Researcher: The target is cobalt-precorrin-5B C(1)-methyltransferase from *Methanosarcina acetivorans*.

Target sequence: MIDPVNNFKIPEEWIARSGLPREELEKNVASGMIVILSDGSVLKRGYTTGTTASAAAKAAVLSLKKTVDSVSVPTPVGLRAYLEVSKSSPGRAVVKKIPNDHESDVTRGLEFVGEAREAEGISILGGKGIGIVKRDGLQVPKGKPAINPKPMEQIRAAVQEAVEELGLKGAEVTILIPEGERIGKETLNSRIGVEGGISVLGSTGFVEPWNDHLGEMRGDLIRCTDKVVLTTGRIGMKYSHMLFPDYTVVMVGSRISEGLDNASGDIIICGLPGLVLKWGNPKMLEGSGYATVVEMLEKAPEHERLKEAFEMAVEKGKGARIVVIDRDGSVLMDSKSGK

Starting binder, 94 residues: DDEDEEQVEEIEFSIRHAFNEDDAEEIKFLLRERIQAVARRLGPEEARRLYRRVYFGFNELSSLVENFTEGSIDEIKLLAEAILEIVEDFARDR

Folding the sequences together gives this model.
């Protein structure tokens, strides 16, 4: 049984501790809607503002031709999200944000409204309750609705599905959050230059529950396997799964030594140069004339400090295989190959 | 204590010197660890107040990191600094 949002094999002892029917757990795990913790606790994931907006937009387009009670939308992780439509009328739909198991999420149950009309091509607009970007240097240009690029792609894909289903040439959809101004005041948005509402965001389409045991889950996962990859970030996660398909892949970020302390058996440390090599030699950039490891790699790929840092990482790894990858997954250094 | 100060100094250093996607992932990871560490020392009511203040902001940070572009590093730094400031206010008031 694999958690499809965080992409790890769930230990059988955790499943057994839950005390719930395996068939029910498999269905809910496969949907992405639950996470199983090491003590057998089952927590609920929620949907992001991006997933909720996608559902409202798609339902609004579908409602141009029919009554819509529910909708399915794609998510960035490849799963389908399923949301009920609380109200629909021609060209308008209301969808409530599905909460996770965290009481402090100020967006719990927040209503998202899609308003759609037929048009050529697909246009996504932000209306009432969507924050407006007020400074330069953000992913979204100053003066535009705060709909981040990944959620924008998700919304467009969801609208495209409705357009194709109905045989339309396109649609113009406005996303509204009637309570968004009020809720936006409870966020940090003004500190980063987003005013008048909330941001539409989400990289996976799901919101993880928060509790004290989520931090312990990483250590418990490492201790439950004798074949582990300790990786530094999302790119390392992706390519470690491709390079080492029979290993449990665990993200430890910069805390490689702590991960290593929990690990036993066959251990691989795999990630991007910036964290893996700096873990090996924290002082590798001192007096080098380079500001970052990536700069050194790009301008001087045979620099003696790159090899030195790698050799120090191998020694620090105490028998773990050290694998340094590029952003495209190409292996730059591998202690097993003698490089 | 000295471990708390060292953890905070590490986060502040990471924020100031962040340049690329690896640095952004480190900031996210260190902040999550700090939020959880502070929350564990608080009573249930205070921990709920901490999470209420930072939960949405941290999810926004996570989204920015996972959708990283060169143009988003300043946004990541600003949000990370705002989150850390709130977390450390709670750490001092316990």

Every structure here, and every effect on binding, is computed by a model; none has been measured at the bench.

Would a variant with four swaps, glutamate 33 to phenylalanine, arginine 40 to asparagine, asparagine 59 to glutamine and serine 72 to glutamine, help or hurt the interaction with the target?

Modeller: Hurt, the model predicts, so the starting design remains the baseline. In it, two of these residues, both on helix 2, do clear work: Glu33 forms a salt bridge with the target's Arg218, and Arg40's side chain hydrogen-bonds to the backbone of the target's Asp212. Asn59 and Ser72 make only slight contact. The variant has no reliably predicted placement, so its new contacts can't be read. Phenylalanine has no charge to offer Arg218, which may contribute, but the four swaps can't be separated.

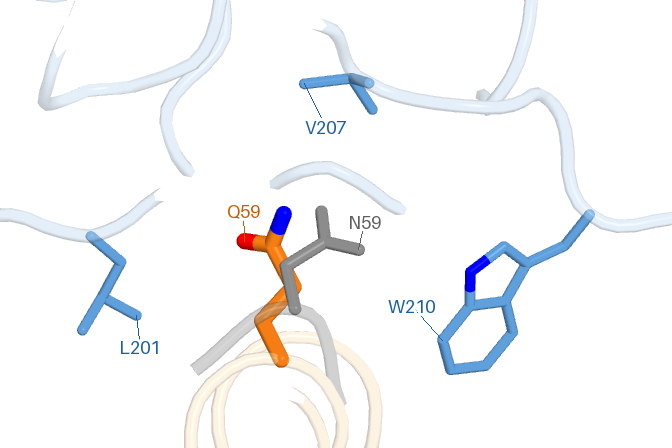
Asparagine 59 to glutamine, near target residues Leu201, Val207 and Trp210; the old side chain is gray, the new one orange and the target blue. These views use one predicted model apiece and draw its polar contacts as dashes; the text follows the consensus of the predictions, so the two can differ.

Researcher: Could you give me your best estimate of whether phenylalanine 19 to glutamine strengthens, weakens or preserves binding to the target?

Modeller: Strengthens, by this estimate, and the variant becomes the baseline. Residue 19 sits in the loop before helix 2, and both Phe19 and Gln19 pack against the target's Thr292. The local contact therefore doesn't explain the gain. Elsewhere, the binder's Arg32 and Gln36 now pack on the target's Trp210. A polar side chain may simply suit the neighborhood of a threonine better than an aromatic ring does.

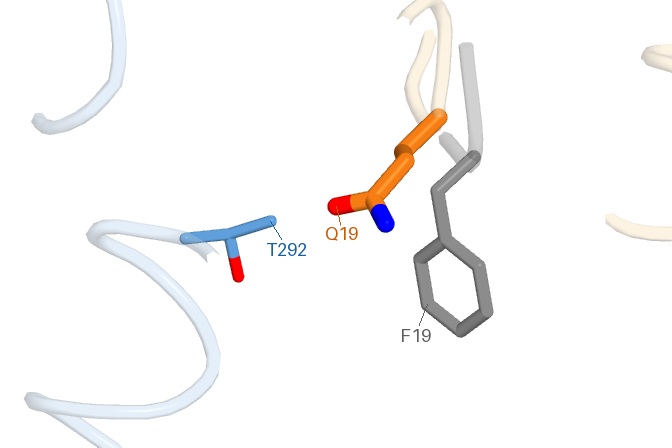
Phenylalanine 19 to glutamine, beside the target's Thr292.

Researcher: I'm tempted to drop glutamate 21 to asparagine from the panel. Would that mean missing a better binder?

Modeller: No, drop it; predicted binding declines, and the baseline stands. Glu21, on helix 2, packs against the target's Ile235. With asparagine, the model finds no trustworthy arrangement of the complex. Asparagine is shorter and uncharged, so it probably covers Ile235 less well.

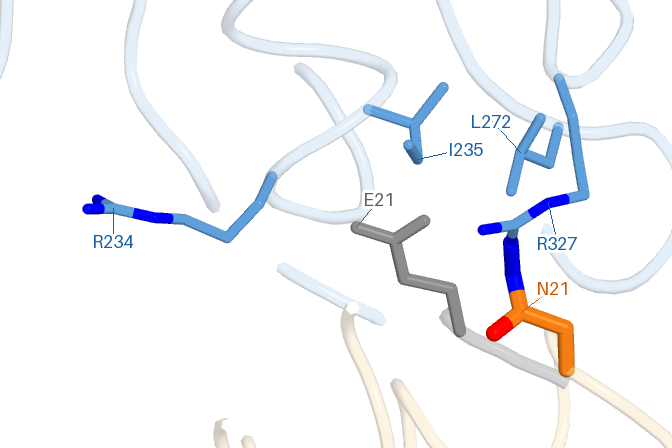
Glutamate 21 to asparagine, with target residues Arg234, Ile235, Leu272 and Arg327.

Researcher: Suppose tyrosine 51 to glutamine were present. Would this binder become a poorer binder of the target?

Modeller: Yes, a poorer one, by prediction; the baseline is unchanged. Tyr51 lies on helix 3 and packs against the target's Trp210. The glutamine variant's pose is too uncertain to show what replaces that contact. The likely cost is the aromatic ring, which glutamine can't supply to a tryptophan.

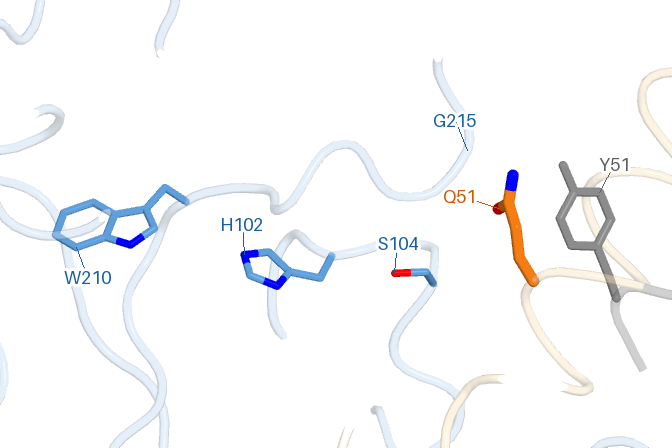
Tyrosine 51 to glutamine, with target residues His102, Ser104, Trp210 and Gly215.

Researcher: In terms of binding, is the variant with arginine 40 to leucine, tyrosine 55 to arginine, glutamate 60 to proline and leucine 78 to alanine an improvement or a regression over the baseline?

Modeller: A regression, and a large one in the predictions, so nothing carries forward. Tyr55, on helix 3, is a hub: it hydrogen-bonds to the target's Asn100 and to the backbone of Glu208, and packs on Asp105, Val207 and Trp210. Glu60, further along that helix, hydrogen-bonds to the target's Ser199 and packs on Leu201. Arg40 packs on Asp212, and Leu78, on helix 4, on Ile192. The variant's pose can't be trusted. Proline tends to disrupt helices, a plausible factor, but no single swap can be blamed.

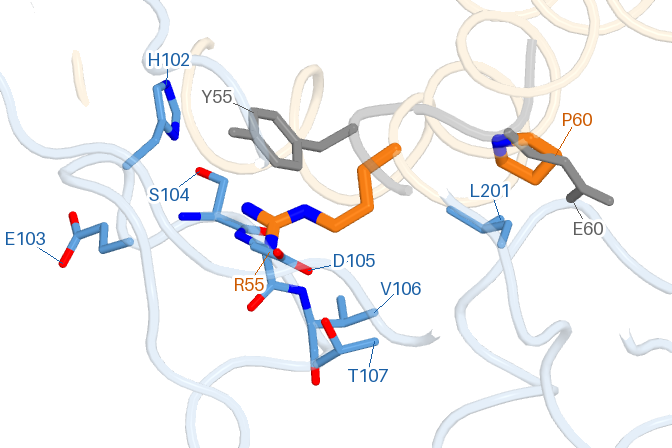
Tyrosine 55 to arginine and glutamate 60 to proline, laid onto the earlier design's pose, with target residues His102, Glu103, Ser104, Asp105, Val106, Thr107 and Leu201.

Researcher: Then take position 60 by itself. What does glutamate 60 to lysine do to the binder's affinity for the target?

Modeller: Lowers it, by a wide margin in the model; the baseline holds. Glu60 still has its hydrogen bond to the target's Ser199 and its packing on Leu201. Lysine reverses the charge, and the complex is no longer placed with confidence. The inference is that this spot doesn't accept a positive side chain.

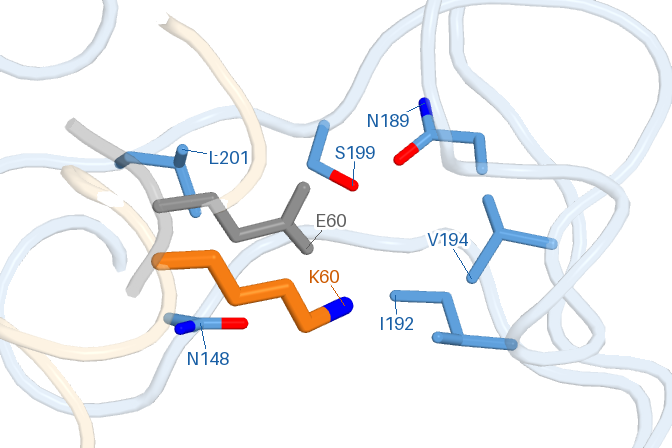
Glutamate 60 to lysine, with target residues Asn148, Asn189, Ile192, Val194, Ser199 and Leu201.

Researcher: Would glutamate 60 to serine, small and neutral, help or hurt the interaction with the target?

Modeller: Hurt, again heavily, the model predicts, and the baseline stays. The same contacts with the target's Ser199 and Leu201 are at stake, and again no dependable pose emerges. Serine is polar but much shorter, so polarity alone seems not to be enough here; glutamate's reach probably matters too.

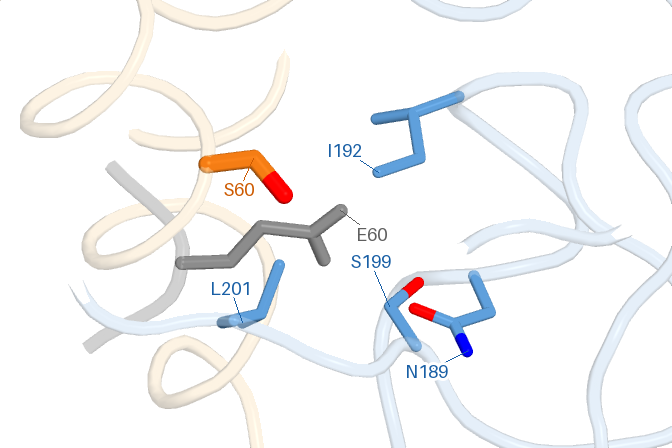
Glutamate 60 to serine, with target residues Asn189, Ile192, Ser199 and Leu201.

Researcher: Could you give me your best estimate of whether phenylalanine 29 to aspartate with leucine 78 to isoleucine strengthens, weakens or preserves binding to the target?

Modeller: Strengthens it greatly, by this estimate, and both swaps enter the baseline. Phe29, on helix 2, packs on the target's Arg218 and Arg255. Asp29 instead hydrogen-bonds to Ser254, through both its side chain and its backbone. On helix 4, Leu78 touches only Ile192, while Ile78 packs on Arg135, Gly137, Leu138 and Ile192. Nearby, Glu26 trades a hydrogen bond to Ser254 for a salt bridge with Lys278, though Arg32 and Gln36 lose Trp210. A small acidic group plausibly suits this polar, arginine-flanked patch, but the two swaps share the credit.

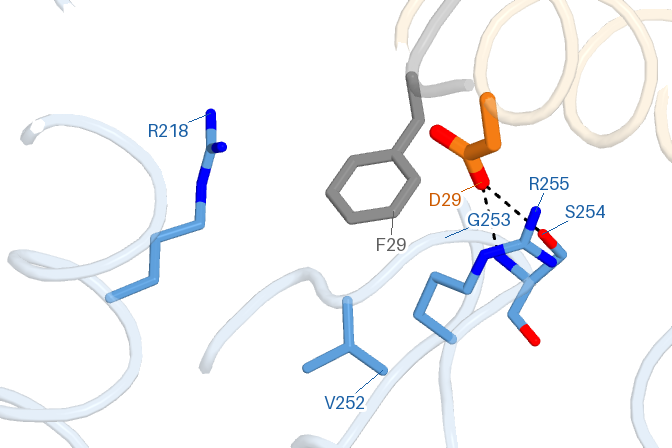
Phenylalanine 29 to aspartate, with target residues Arg218, Val252, Gly253, Ser254 and Arg255.

Researcher: I'm tempted to drop the variant with arginine 53 to lysine, phenylalanine 56 to valine, glutamate 60 to histidine and glutamate 66 to phenylalanine. Would that mean missing a better binder?

Modeller: No, drop it; predicted binding falls sharply, and the baseline remains. All four lie on helix 3. Phe56 packs among the target's Thr49, Thr107, Thr187, Ser199 and Leu201. Glu60 now hydrogen-bonds to Asn148 and packs on Leu201. Glu66 hydrogen-bonds to Ser203 and pairs with Arg234, while Arg53 sits near the like-charged Arg191. No firm pose survives the swaps. Phenylalanine can't replace Glu66's ion pair, one possible cause among several.

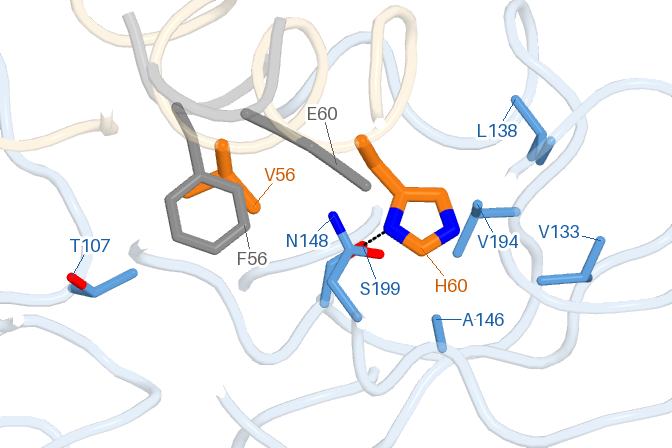
Phenylalanine 56 to valine and glutamate 60 to histidine, with target residues Thr107, Val133, Leu138, Ala146, Asn148, Val194 and Ser199.

Researcher: Suppose glutamate 75 to proline were present. Would this binder become a poorer binder of the target?

Modeller: Yes, a much poorer one, by prediction; the baseline is kept. Glu75, on helix 4, is bound to the target's 137–139 loop: backbone to backbone with Gly137, by side-chain hydrogen bonds to Gln139 and its backbone, and by packing on Leu138. In the variant the binder is placed differently, and Pro75 has no lasting contact with the target. Proline lacks the backbone N–H of other residues and fits poorly within helices, which probably accounts for much of this.

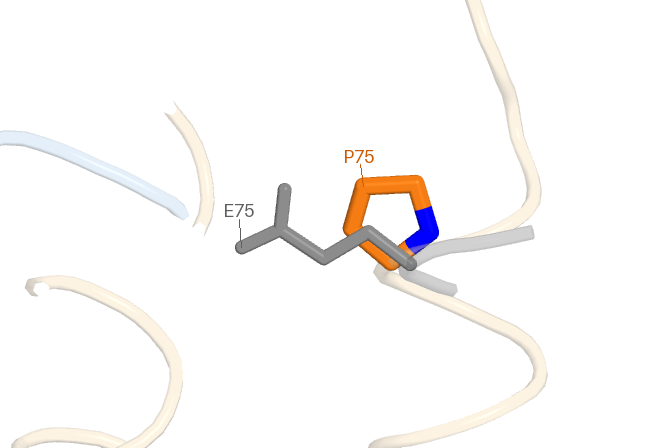
Glutamate 75 to proline, with the old binder laid onto the new pose; no target residue is close enough to be drawn.

Researcher: In terms of binding, is the variant with asparagine 20 to leucine and leucine 64 to histidine an improvement or a regression over the baseline?

Modeller: A regression, as modelled, so the baseline stays put. Locally, both swaps appear to gain: Leu20, in the loop, packs on the target's Val294, and His64, on helix 3, hydrogen-bonds to and packs on Gln139, where the old residues made only light contact. Yet Tyr55 loses Val207, Phe56 loses Ser199, and Glu75 loses its side-chain bond to Gln139. Those losses may outweigh the gains, and the pair can't be untangled.

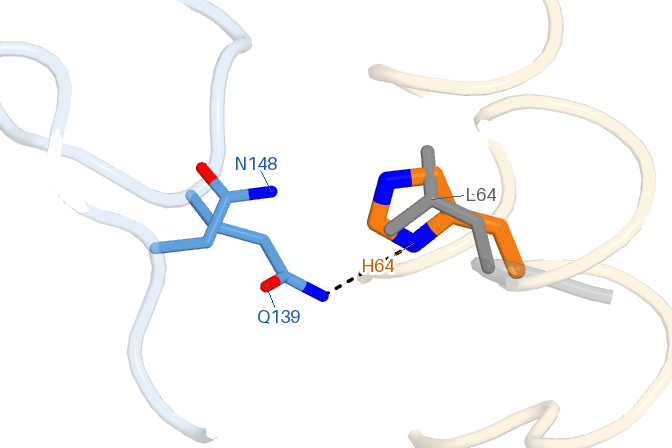
Leucine 64 to histidine, with target residues Gln139 and Asn148.

Researcher: What does aspartate 22 to phenylalanine do to the binder's affinity for the target?

Modeller: Raises it, the model predicts, and Phe22 joins the baseline. At the start of helix 2, Asp22 packs on the target's Leu272, Gly274 and Leu275, and its side chain hydrogen-bonds to Gly274's backbone. Phe22 packs on Ser254, Leu275, Lys278 and Trp279, with a backbone-to-backbone bond to Gly274. Asn20 also gains contacts with Gly274, Thr292 and Val293, although Glu21 gives up a salt bridge with Arg327. An aromatic ring likely suits a surface containing leucine and tryptophan.

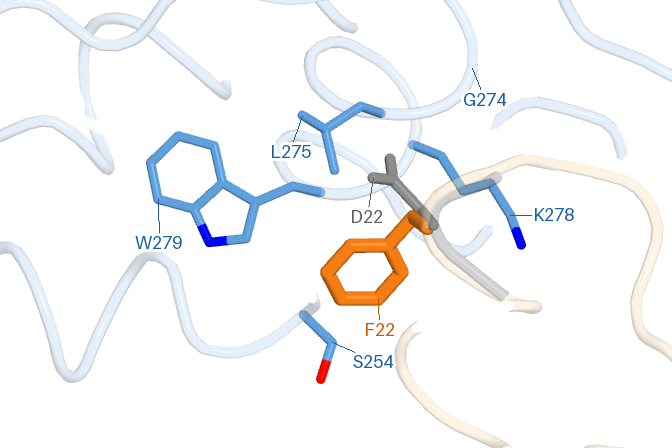
Aspartate 22 to phenylalanine, with the old binder laid onto the new pose and target residues Ser254, Gly274, Leu275, Lys278 and Trp279.

Researcher: Would tyrosine 51 to arginine, tyrosine 55 to histidine, glycine 57 to asparagine and isoleucine 86 to glutamate, all together, help or hurt the interaction with the target?

Modeller: Help, by prediction, and all four become part of the baseline. On helix 3, Arg51 gives up Trp210 for a salt bridge with the target's Asp212. His55 still packs on His102, Asp105 and Trp210, adding Ser104 but losing Val207. Asn57 hydrogen-bonds to Asn189 and to Leu188's backbone, where glycine made only light contact. On helix 4, Glu86 keeps Leu188 and pairs with Arg191. Matching opposite charges is a sensible partial explanation, but the credit belongs to the group.

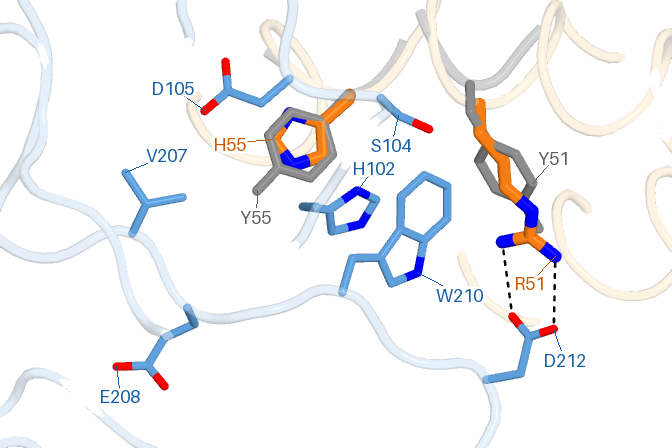
Tyrosine 51 to arginine and tyrosine 55 to histidine, with target residues His102, Ser104, Asp105, Val207, Glu208, Trp210 and Asp212.

Researcher: Could you give me your best estimate of whether phenylalanine 56 to leucine strengthens, weakens or preserves binding to the target?

Modeller: Weakens, by this estimate, leaving the baseline as it was. Phe56 packs on the target's Thr107, Thr187, Ser199 and Leu201; Leu56 keeps only Thr107. His55 gains a hydrogen bond to His102, but Arg51 loses its salt bridge with Asp212. Leucine is smaller and has no ring, so it probably fills this site less completely.

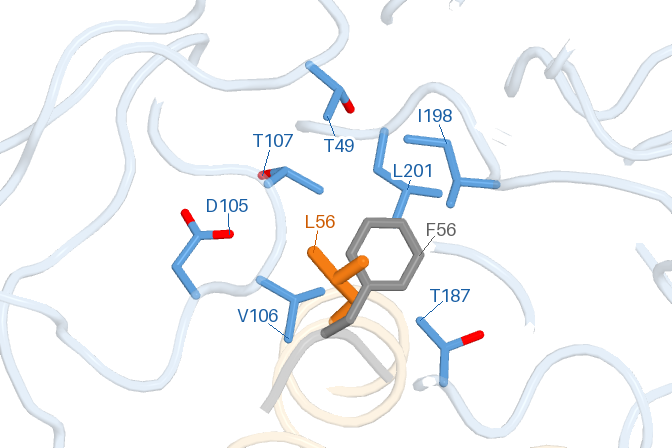
Phenylalanine 56 to leucine, with target residues Thr49, Asp105, Val106, Thr107, Thr187, Ile198 and Leu201.

Researcher: Which design is best overall, and what does this target want from a binder?

Modeller: The best is the baseline carrying Gln19, Phe22, Asp29, Arg51, His55, Asn57, Ile78 and Glu86, predicted to bind far better than the start.

Final binder: DDEDEEQVEEIEFSIRHAQNEFDAEEIKDLLRERIQAVARRLGPEEARRLRRRVHFNFNELSSLVENFTEGSIDEIKILAEAILEEVEDFARDR

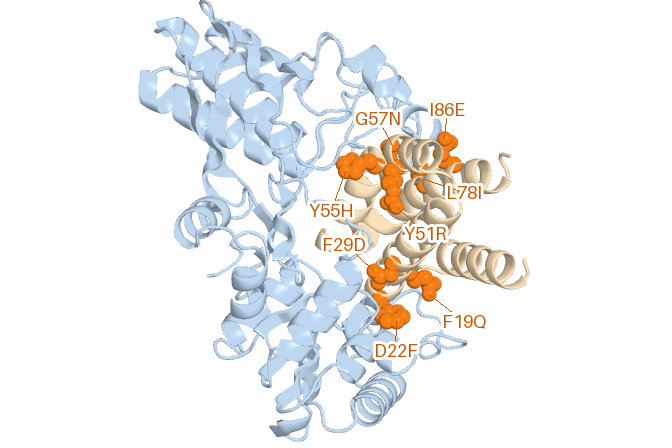
The whole final complex, target pale blue and binder pale orange, with side chains that differ from the start shown as orange spheres.

On helix 3, the predictions favor keeping Phe56 as a full aromatic side chain, and Glu60 as glutamate: lysine and serine each fail there alone, and proline and histidine fail in company. Position 51 seems to want either an aromatic ring for Trp210 or, alongside other swaps, a positive charge for Asp212; glutamine offers neither. Histidine is accepted at 55 within a winning group, whereas arginine appears only in a losing one.

Along helix 2 and the loop before it, the model favors glutamine at 19, glutamate at 21, phenylalanine at 22 and, with less certainty because it arrived with Ile78, aspartate at 29. On helix 4, Glu75 should hold the 137–139 loop, while acidic residues at 85, 86 and 89 face the target's Arg191.

What to avoid, on these predictions, is proline at 75, a shortened or positive side chain at 60, and trading a charge that already has its partner for a greasy residue. That last point is tentative, since the swaps at 33 and 66 were only modelled in groups. A new local contact isn't sufficient either: the variant with Leu20 and His64 gains two and is still predicted to bind worse.